# Nanobody mutations at the interface with YaaA

The target is the S4 domain-containing protein YaaA, from the Terrabacteria group.

Target sequence: MKKIFISTEYITLNQFLKMAGLINNGGQAKFWLLENEVIVDKKKEDRRGRKLYDQMIVKIGNQLYQIVKTDESR

Starting nanobody, numbered sequentially along the chain: EVQLVESGGGVVQPGRSLRLSCAASGFTISSYAMHWVRQAPGKGLEWIGNIQPGGTTYYNPSLKSLVTISRDDSTNTLYLQMNSLRAEDTAIYYCAKNLDPDPLIIFSENNLYWGKGTLVTVSS

Computed backbone of the complex, before any changes:
């Protein structure tokens, strides 16, 4: 399981896809989601704007990802 | 040419502290998010934390109380301070430069330029 660390309360699915290296820019997300199945917390998801919060699990093929919120430190 | 050279690794007794350095060349360290990442023998990569261009730091929540990341812009050097070391902290420690400046994702292993690594062995 790979961890995706975020500094905000959530990221959108298209932001996730870009930073996971699955797309090159957010404009590609809608087309990519038509061709690839994404499971978010055991439910199929095809919305590029789906909000992904801390501890949520994203499955793409056989790869699992966990969203982990980290707090800023000064 | 971009180069990242970690140093300061070695054998250290449990309970001790250690500071690692990462000498950067070929770019200005304060212009990019800079990361520390480690890999214990036979394990996957573990993100430790980063420091952003403005100086804000973010840490892996599981390590937050044990580590401090800092940067010296005048020497173009990144630092990792580690405290209360234990055997499970034995790993190769890498510094890494962020490739994509996306401000919403703090760490993605596919978005990094990696240093050479320095070995830390915590042995009683």
């Amino acid at each position: 399981m790979k961890k995706i660390f975020i500094s905000t309360e959530y990221i959108t699915l298209n932001q996730f896809l870009k930073m996971a290296g699955l797309i090159n820019n957010g404009g590609q997300a809608k087309f990519w989601l038509l061709e690839n199945e994404v499971i978010v917390d055991k439910k199929k998801e095809d919305r590029r704007g789906r909000k992904l919060y801390d501890q949520m699990i994203v499955k793409i093929g056989n790869q699992l990802y966990q969203i982990v919120k980290t707090d800023e430190s000064r | 040419e971009v180069q990242l050279v970690e140093s300061g690794g070695g054998v250290v007794q449990p309970g001790r502290s250690l500071r690692l350095s990462c000498a950067a060349s070929g770019f200005t360290i304060s212009s990019y998010a800079m990361h520390w990442v480690r890999q214990a023998p036979g394990k996957g990569l573990e993100w430790i934390g980063n420091i952003q261009p403005g100086g804000t730091t973010y840490y892996n929540p599981s390590l937050k109380s044990l580590v401090t990341i800092s940067r010296d812009d005048s020497t173009n050097t990144l630092y990792l301070q580690m405290n209360s070391l234990r055997a499970e902290d034995t790993a190769i420690y890498y510094c890494a430069k962020n490739l994509d400046p996306d401000p919403l994702i703090i760490f993605s292993e596919n978005n990094l330029y990696w240093g050479k690594g320095t070995l830390v062995t915590v042995s009683s």

The structures and outcomes described here all come from a computational model, and none has been measured.

## CDR2 and the centre of CDR3

The first mutant combines T57I and I105V. In CDR2, Thr57 hydrogen-bonds to the backbone of target Ser73 through both its main chain and its side chain, while Ile105 in CDR3 rests on target Met19. Relative to the starting sequence, this mutant is predicted to bind about the same. Ile57 keeps the main-chain bond and Val105 still reaches Met19, so the lost hydroxyl and methyl group may matter little here. Neither mutation is kept.

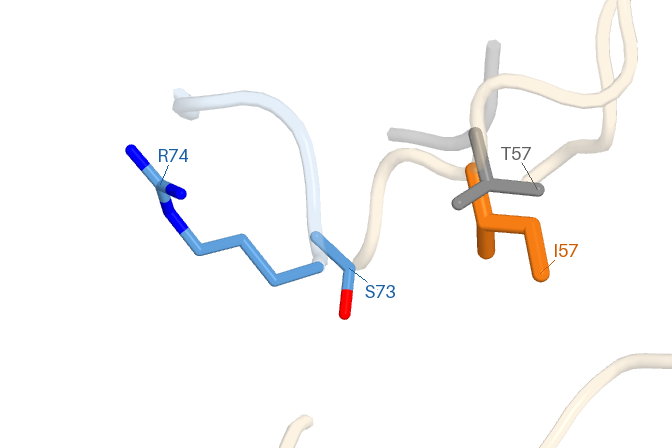
T57I beside target Ser73 and Arg74, with the old side chain in gray, the new one in orange and target residues in blue. Each close-up shows one of several predicted models, with close polar atoms joined by dashes; some don't hold up in repeat predictions, and the text doesn't count them.

Next come I106V and S108F. Ile106 pairs its backbone with target Phe5 and also touches Ile6, Ser7 and Thr70; Ser108 hydrogen-bonds to the backbone of target Met19. Following these mutations, the nanobody is predicted to bind more strongly, and this becomes the parent sequence. Val106 retains the same partners, while Phe108 spreads across target Ile4, Met19, Ala20 and Tyr65. The binder's Leu104 and Phe107 also gain backbone bonds to the target. Covering a hydrophobic patch with a ring plausibly outweighs the lost serine bond, though either mutation could contribute.

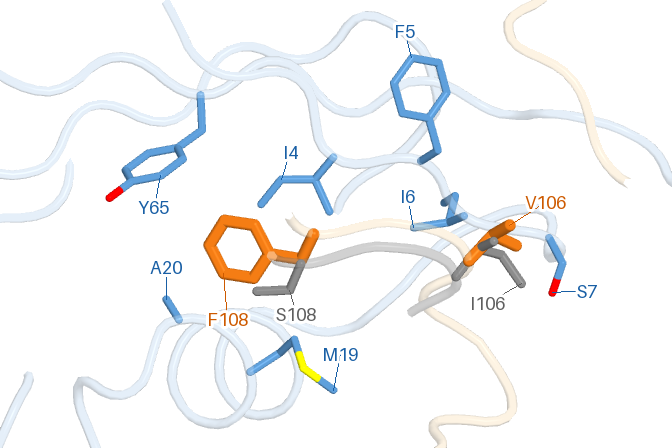
I106V and S108F with target Ile4, Phe5, Met19, Ala20 and Tyr65.

F107M and F108D replace two adjacent rings: Phe107, which lies against target Phe5, and Phe108 on the hydrophobic patch. The pair is expected to weaken the association greatly. The model cannot place this mutant reliably, so there are no new contacts to inspect, but burying an aspartate among nonpolar side chains would likely be costly.

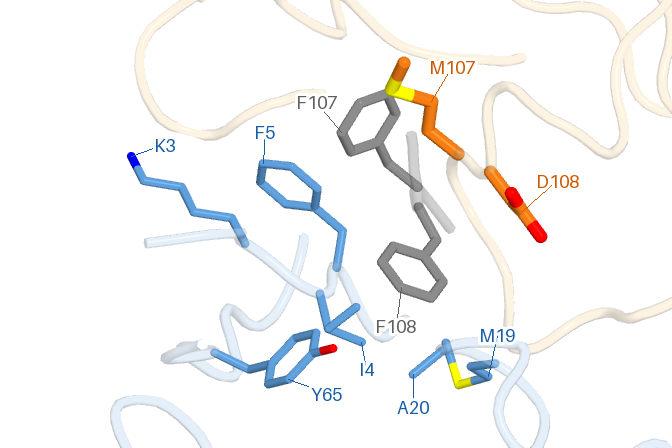
F107M and F108D near target Ile4, Phe5, Met19 and Tyr65.

F108Y adds a hydroxyl to the ring on that patch, and E109R reverses the charge of a residue touching target Lys2. This mutant is predicted to bind far worse than the parent sequence. No dependable complex emerges. Arginine may repel the lysine, and the hydroxyl may suit the patch poorly.

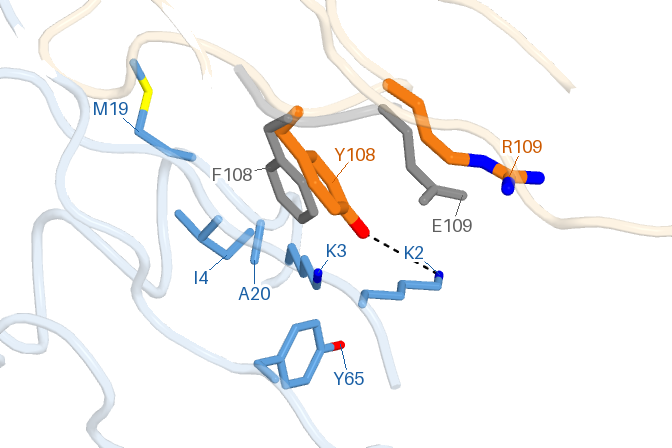
F108Y and E109R near target Lys2, Ile4, Met19 and Tyr65.

T56V and V106T exchange similarly shaped side chains. Thr56 touches target Glu72, and Val106 sits among target Phe5, Ile6, Ser7 and Thr70. With both mutations, predicted binding is weaker. Val56 still meets Glu72, but Thr106, despite an added hydrogen bond to the Phe5 backbone, now packs only against Ser7. The binder's Tyr59 also loses its bond to target Thr70. Position 106 seems to need nonpolar packing more than another hydrogen bond.

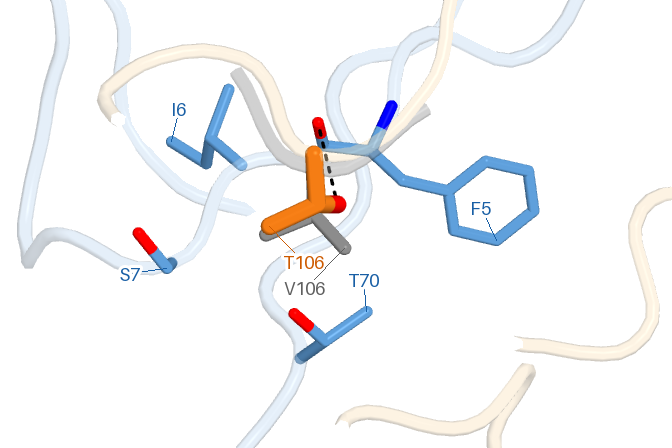
V106T with target Phe5, Ile6, Ser7 and Thr70.

F107Y and N110T alter Phe107, which meets target Phe5 through both packing and a backbone bond, and Asn110, which only grazes target Lys2 and Ala20. They are predicted to strengthen the association, and both are carried forward. Tyr107 behaves like the old ring, Thr110 hydrogen-bonds to the backbone of target Met19, and Phe108 now reaches target Phe16. The new bond may help seat this end of the loop.

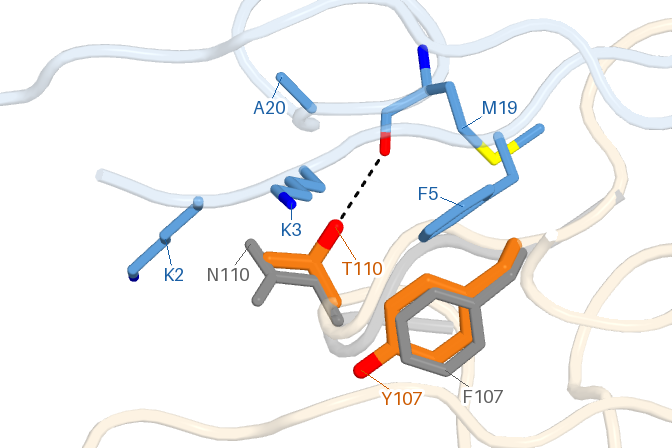
F107Y and N110T with target Lys2, Phe5, Met19 and Ala20.

## Tyr58 and the target's C-terminal tail

Y58K and V106K introduce two lysines. Tyr58 lies across target Ser7, Thr70, Asp71 and Glu72, and Val106 shares Ser7 and Thr70 with it. The mutant is predicted to bind far worse than the parent sequence, and its position on the target is uncertain. The acidic neighbours might seem to invite lysine, but any attraction apparently fails to replace the packing of the ring and the valine.

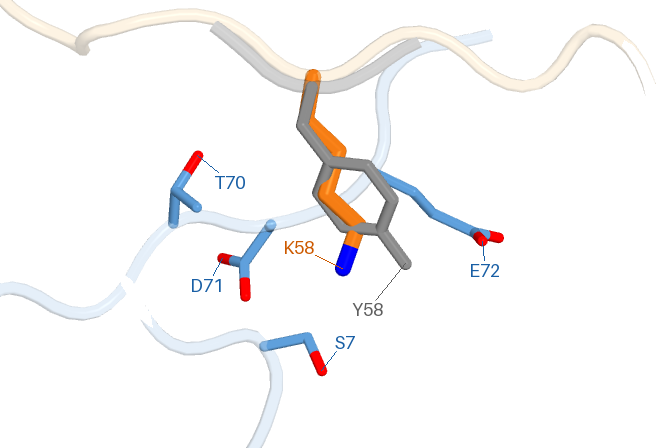
Y58K laid onto the earlier design's pose, beside target Ser7, Thr70, Asp71 and Glu72.

Y58T and Y59N remove that same ring and its neighbour, Tyr59, which touches target Ser73 and bonds through its backbone to target Thr70. After these mutations, the nanobody is expected to bind much more weakly. The model settles on no clear binding mode. Two small polar side chains presumably offer the tail too little surface to lie on.

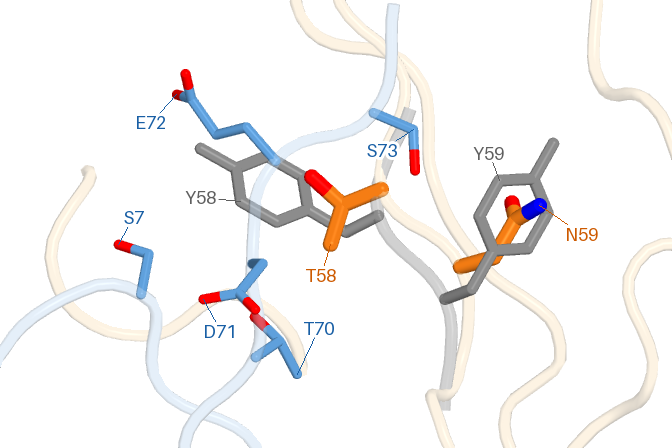
Y58T and Y59N near target Ser7 and Thr70 through Ser73.

## CDR3 along the target's first strand and helix

L104P is paired with I105V. Leu104 makes backbone hydrogen bonds with target Ser7 and touches Thr8 and Ile11, while Ile105 contacts target Ile11 and Met19. Together the mutations strengthen the computed association, and both join the parent sequence. Pro104 gives up the Ser7 bonds and moves against Met19, and Val105 nestles among target Ile4, Ile6, Ile11 and Met19. Since I105V brought no evident gain alongside T57I, proline may be reshaping the loop so that valine fits more deeply, although other loop residues have also changed since then.

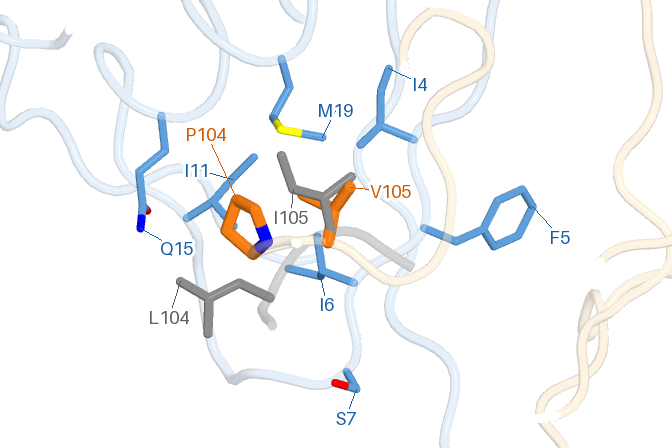
L104P and I105V with target Ile4, Ile6, Ser7, Ile11 and Met19.

Y107F and T110N restore two starting residues, replacing the tyrosine on target Phe5 and the threonine bonded to target Met19. Relative to the parent sequence, this mutant is predicted to bind worse. Phe107 keeps the same contacts, whereas Asn110 bonds to target Lys2 instead. This agrees with the earlier forward change and hints that the Met19 bond is useful, though the two positions remain unseparated.

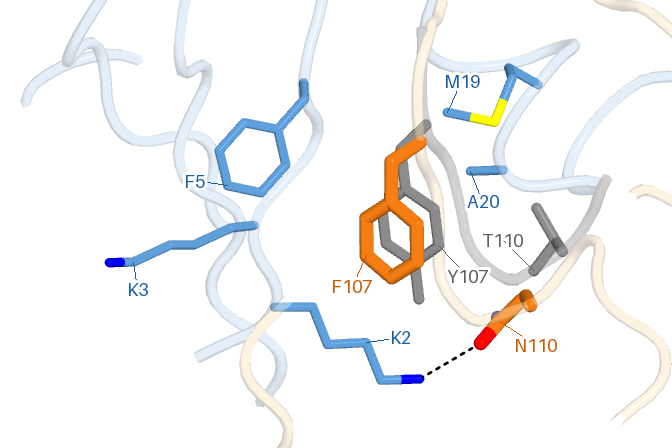
Y107F and T110N with target Lys2, Phe5, Met19 and Ala20.

Y107P and F108T change Tyr107, backbone-paired with target Phe5, and Phe108, which covers target Ile4, Phe16, Met19, Ala20 and Tyr65. With these in place, modelled binding is much weaker, and no trustworthy arrangement is found. Proline has no amide hydrogen and could disrupt the pairing, while threonine is probably too small for the patch.

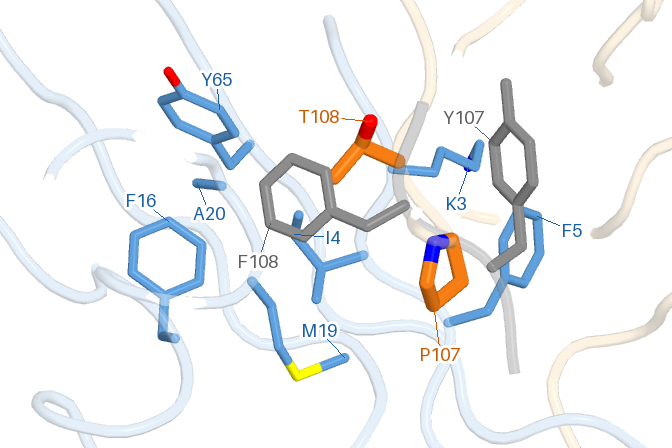
Y107P and F108T near target Ile4, Phe5, Phe16, Met19 and Tyr65.

Y58R and E109R replace the ring against the target's tail and the glutamate that now forms a salt bridge with target Lys2. They are predicted to weaken the association severely. The complex is too uncertain to read, but lost aromatic packing and repulsion from Lys2 are both reasonable explanations.

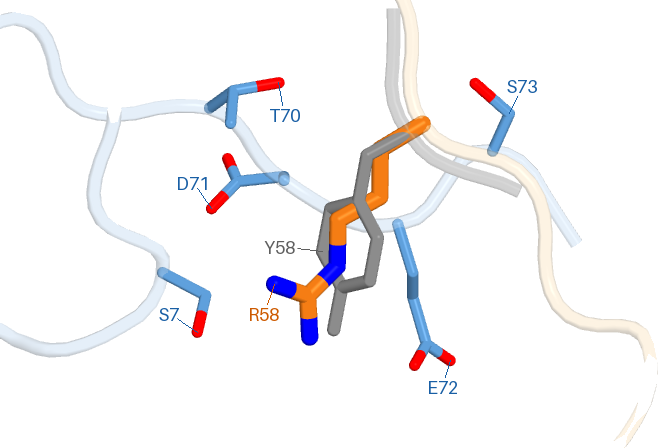
Y58R laid onto the earlier design's pose, beside target Ser7 and Thr70 through Ser73.

V106I and F108S return the valine beside target Phe5 and the ring on the hydrophobic patch to their starting identities. This mutant is expected to bind far worse than the parent sequence. Ile106 keeps all of valine's partners. Ser108 regains its bond to the backbone of target Met19 but leaves Ile4, Phe16, Ala20 and Tyr65 out of reach, which makes the missing ring the likelier cause.

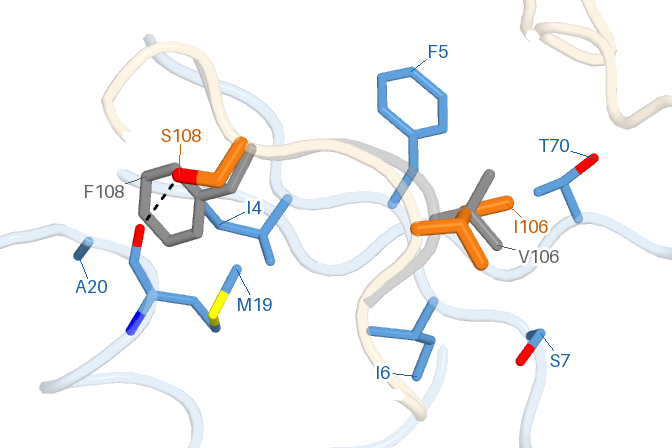
V106I and F108S with target Ile4, Phe5, Met19, Ala20 and Thr70.

V106I then appears with T57I, at two residues whose backbones pair with target Phe5 and Ser73, respectively. Following these mutations, the nanobody is expected to bind more weakly. Both backbone bonds survive, but Ile106 loses target Thr70 and Val105 loses target Ile4. The extra bulk at 106 may nudge the loop out of its best fit, although isoleucine does reach Thr70 in other sequences.

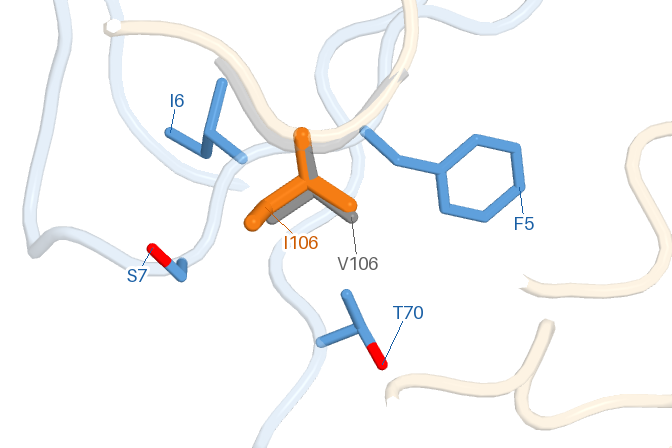
V106I with target Phe5, Ile6, Ser7 and Thr70.

V105Y and F108Y put tyrosines at two hydrophobic sites: Val105 sits among target Ile4, Ile6, Ile11 and Met19, and Phe108 covers the adjoining patch. The pair weakens the modelled association. Tyr105 retains only Met19, and Tyr108 trades target Phe16 and Tyr65 for Lys2. These larger, more polar side chains seem unable to settle as deeply.

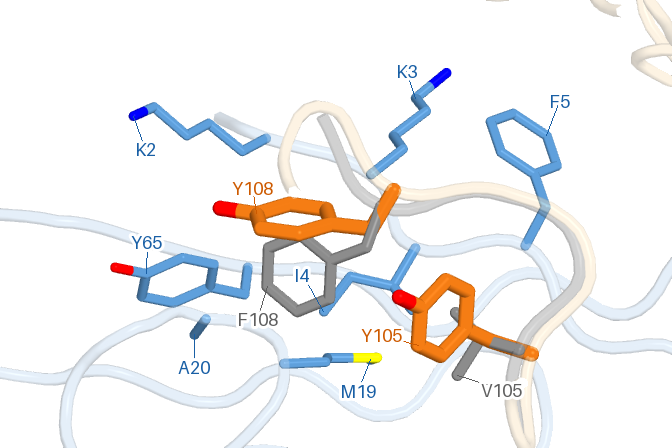
V105Y and F108Y with target Lys2, Ile4, Met19, Ala20 and Tyr65.

G55Y and F108W enlarge Gly55, a CDR2 residue with no lasting target contact, and Phe108 on the patch. The mutant is predicted to bind far worse than the parent sequence. Tyr55 finds no steady partner, while Trp108 keeps most of the patch, missing target Phe16 but adding a bond to the Met19 backbone. These contacts do not explain so large a drop; strain from the bigger ring or from replacing glycine is possible.

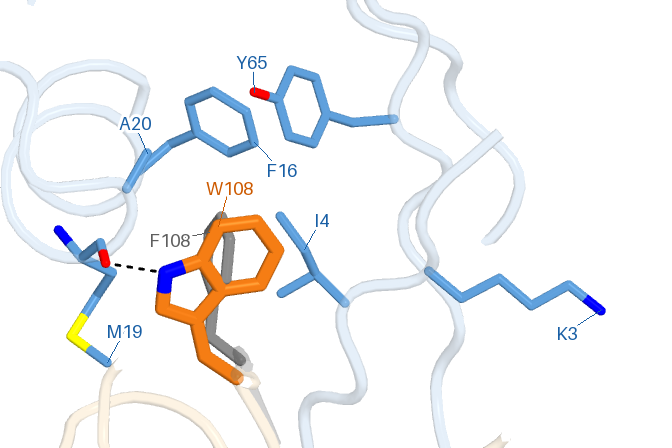
F108W with target Ile4, Phe16, Met19, Ala20 and Tyr65.

Y107V and E109D shorten the side chain lying on target Phe5 and the one salt-bridged to target Lys2. With both shortened, predicted binding is much weaker, and the nanobody has no well-defined placement. Valine may cover Phe5 poorly, and aspartate, despite keeping the charge, may fall short of the lysine.

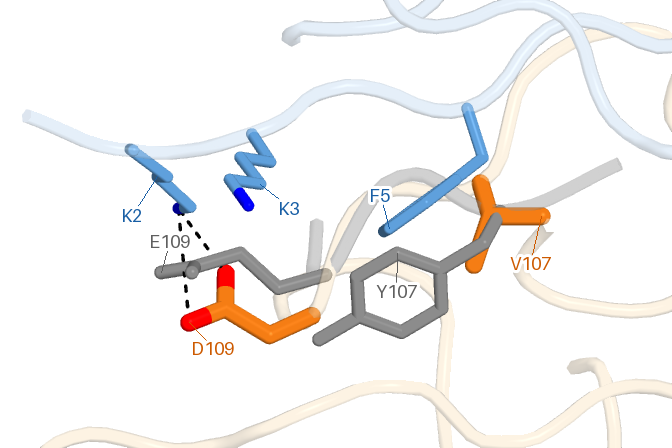
Y107V and E109D near target Lys2, Lys3 and Phe5.

## CDR1 and CDR2

A33P and T57I change Ala33, a CDR1 residue without a persistent target contact, and Thr57, backbone-paired with target Ser73. Relative to the parent sequence, they are predicted to strengthen the association, and both are kept. Pro33 still has no steady partner and Ile57 makes the same bond, so the contacts leave the gain unexplained. Because the other mutants carrying T57I show no improvement, proline may be helping indirectly, perhaps by stiffening CDR1.

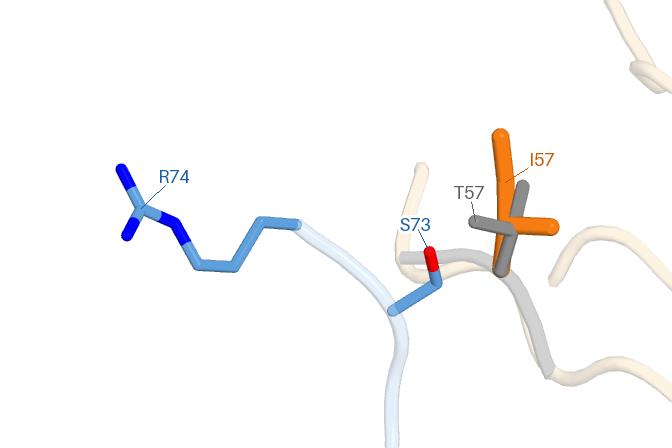
T57I beside target Ser73 and Arg74.

## What YaaA wants from a binder

The best design carries A33P, T57I, L104P, I105V, I106V, F107Y, S108F and N110T, and is predicted to bind far better than the starting nanobody.

Final sequence: EVQLVESGGGVVQPGRSLRLSCAASGFTISSYPMHWVRQAPGKGLEWIGNIQPGGTIYYNPSLKSLVTISRDDSTNTLYLQMNSLRAEDTAIYYCAKNLDPDPPVVYFETNLYWGKGTLVTVSS

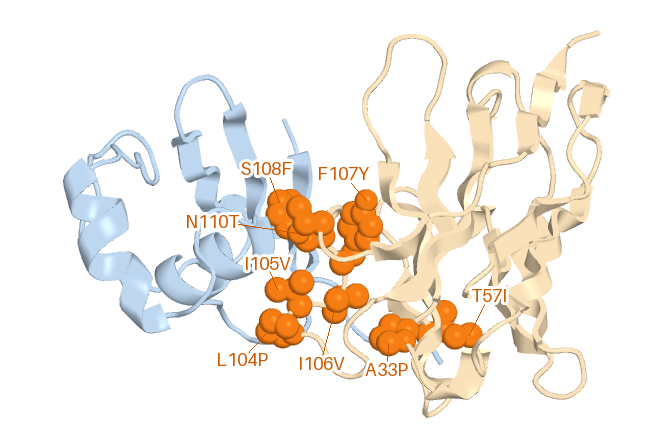
The final complex, with the target in pale blue, the binder in pale orange and side chains that differ from the start as orange spheres.

The predictions favor a CDR3 that pairs its backbone with target Phe5 through positions 106 and 107 and covers the neighbouring hydrophobic surface with closely fitting side chains. That means compact valines at 105 and 106, an aromatic ring at 107, and phenylalanine at 108 against target Ile4, Met19, Ala20 and Tyr65. Around this core, the favored binder has Pro104 against target Met19, Glu109 reaching target Lys2, and Thr110 bonded to the Met19 backbone.

Along the target's tail, the predictions favor keeping the binder's Tyr58 and Tyr59 and the backbone bonds from positions 57 and 59. Framework residues Trp47, Asn60 and Pro61, never varied here, complete the packing around target Phe5.

Because the mutations come in pairs, these individual preferences remain inferences. With that caution, the predictions argue against polar or charged residues at 106 and 108, extra bulk at 105 or 108, a positive charge at 109, and loss of the rings at 58, 107 and 108.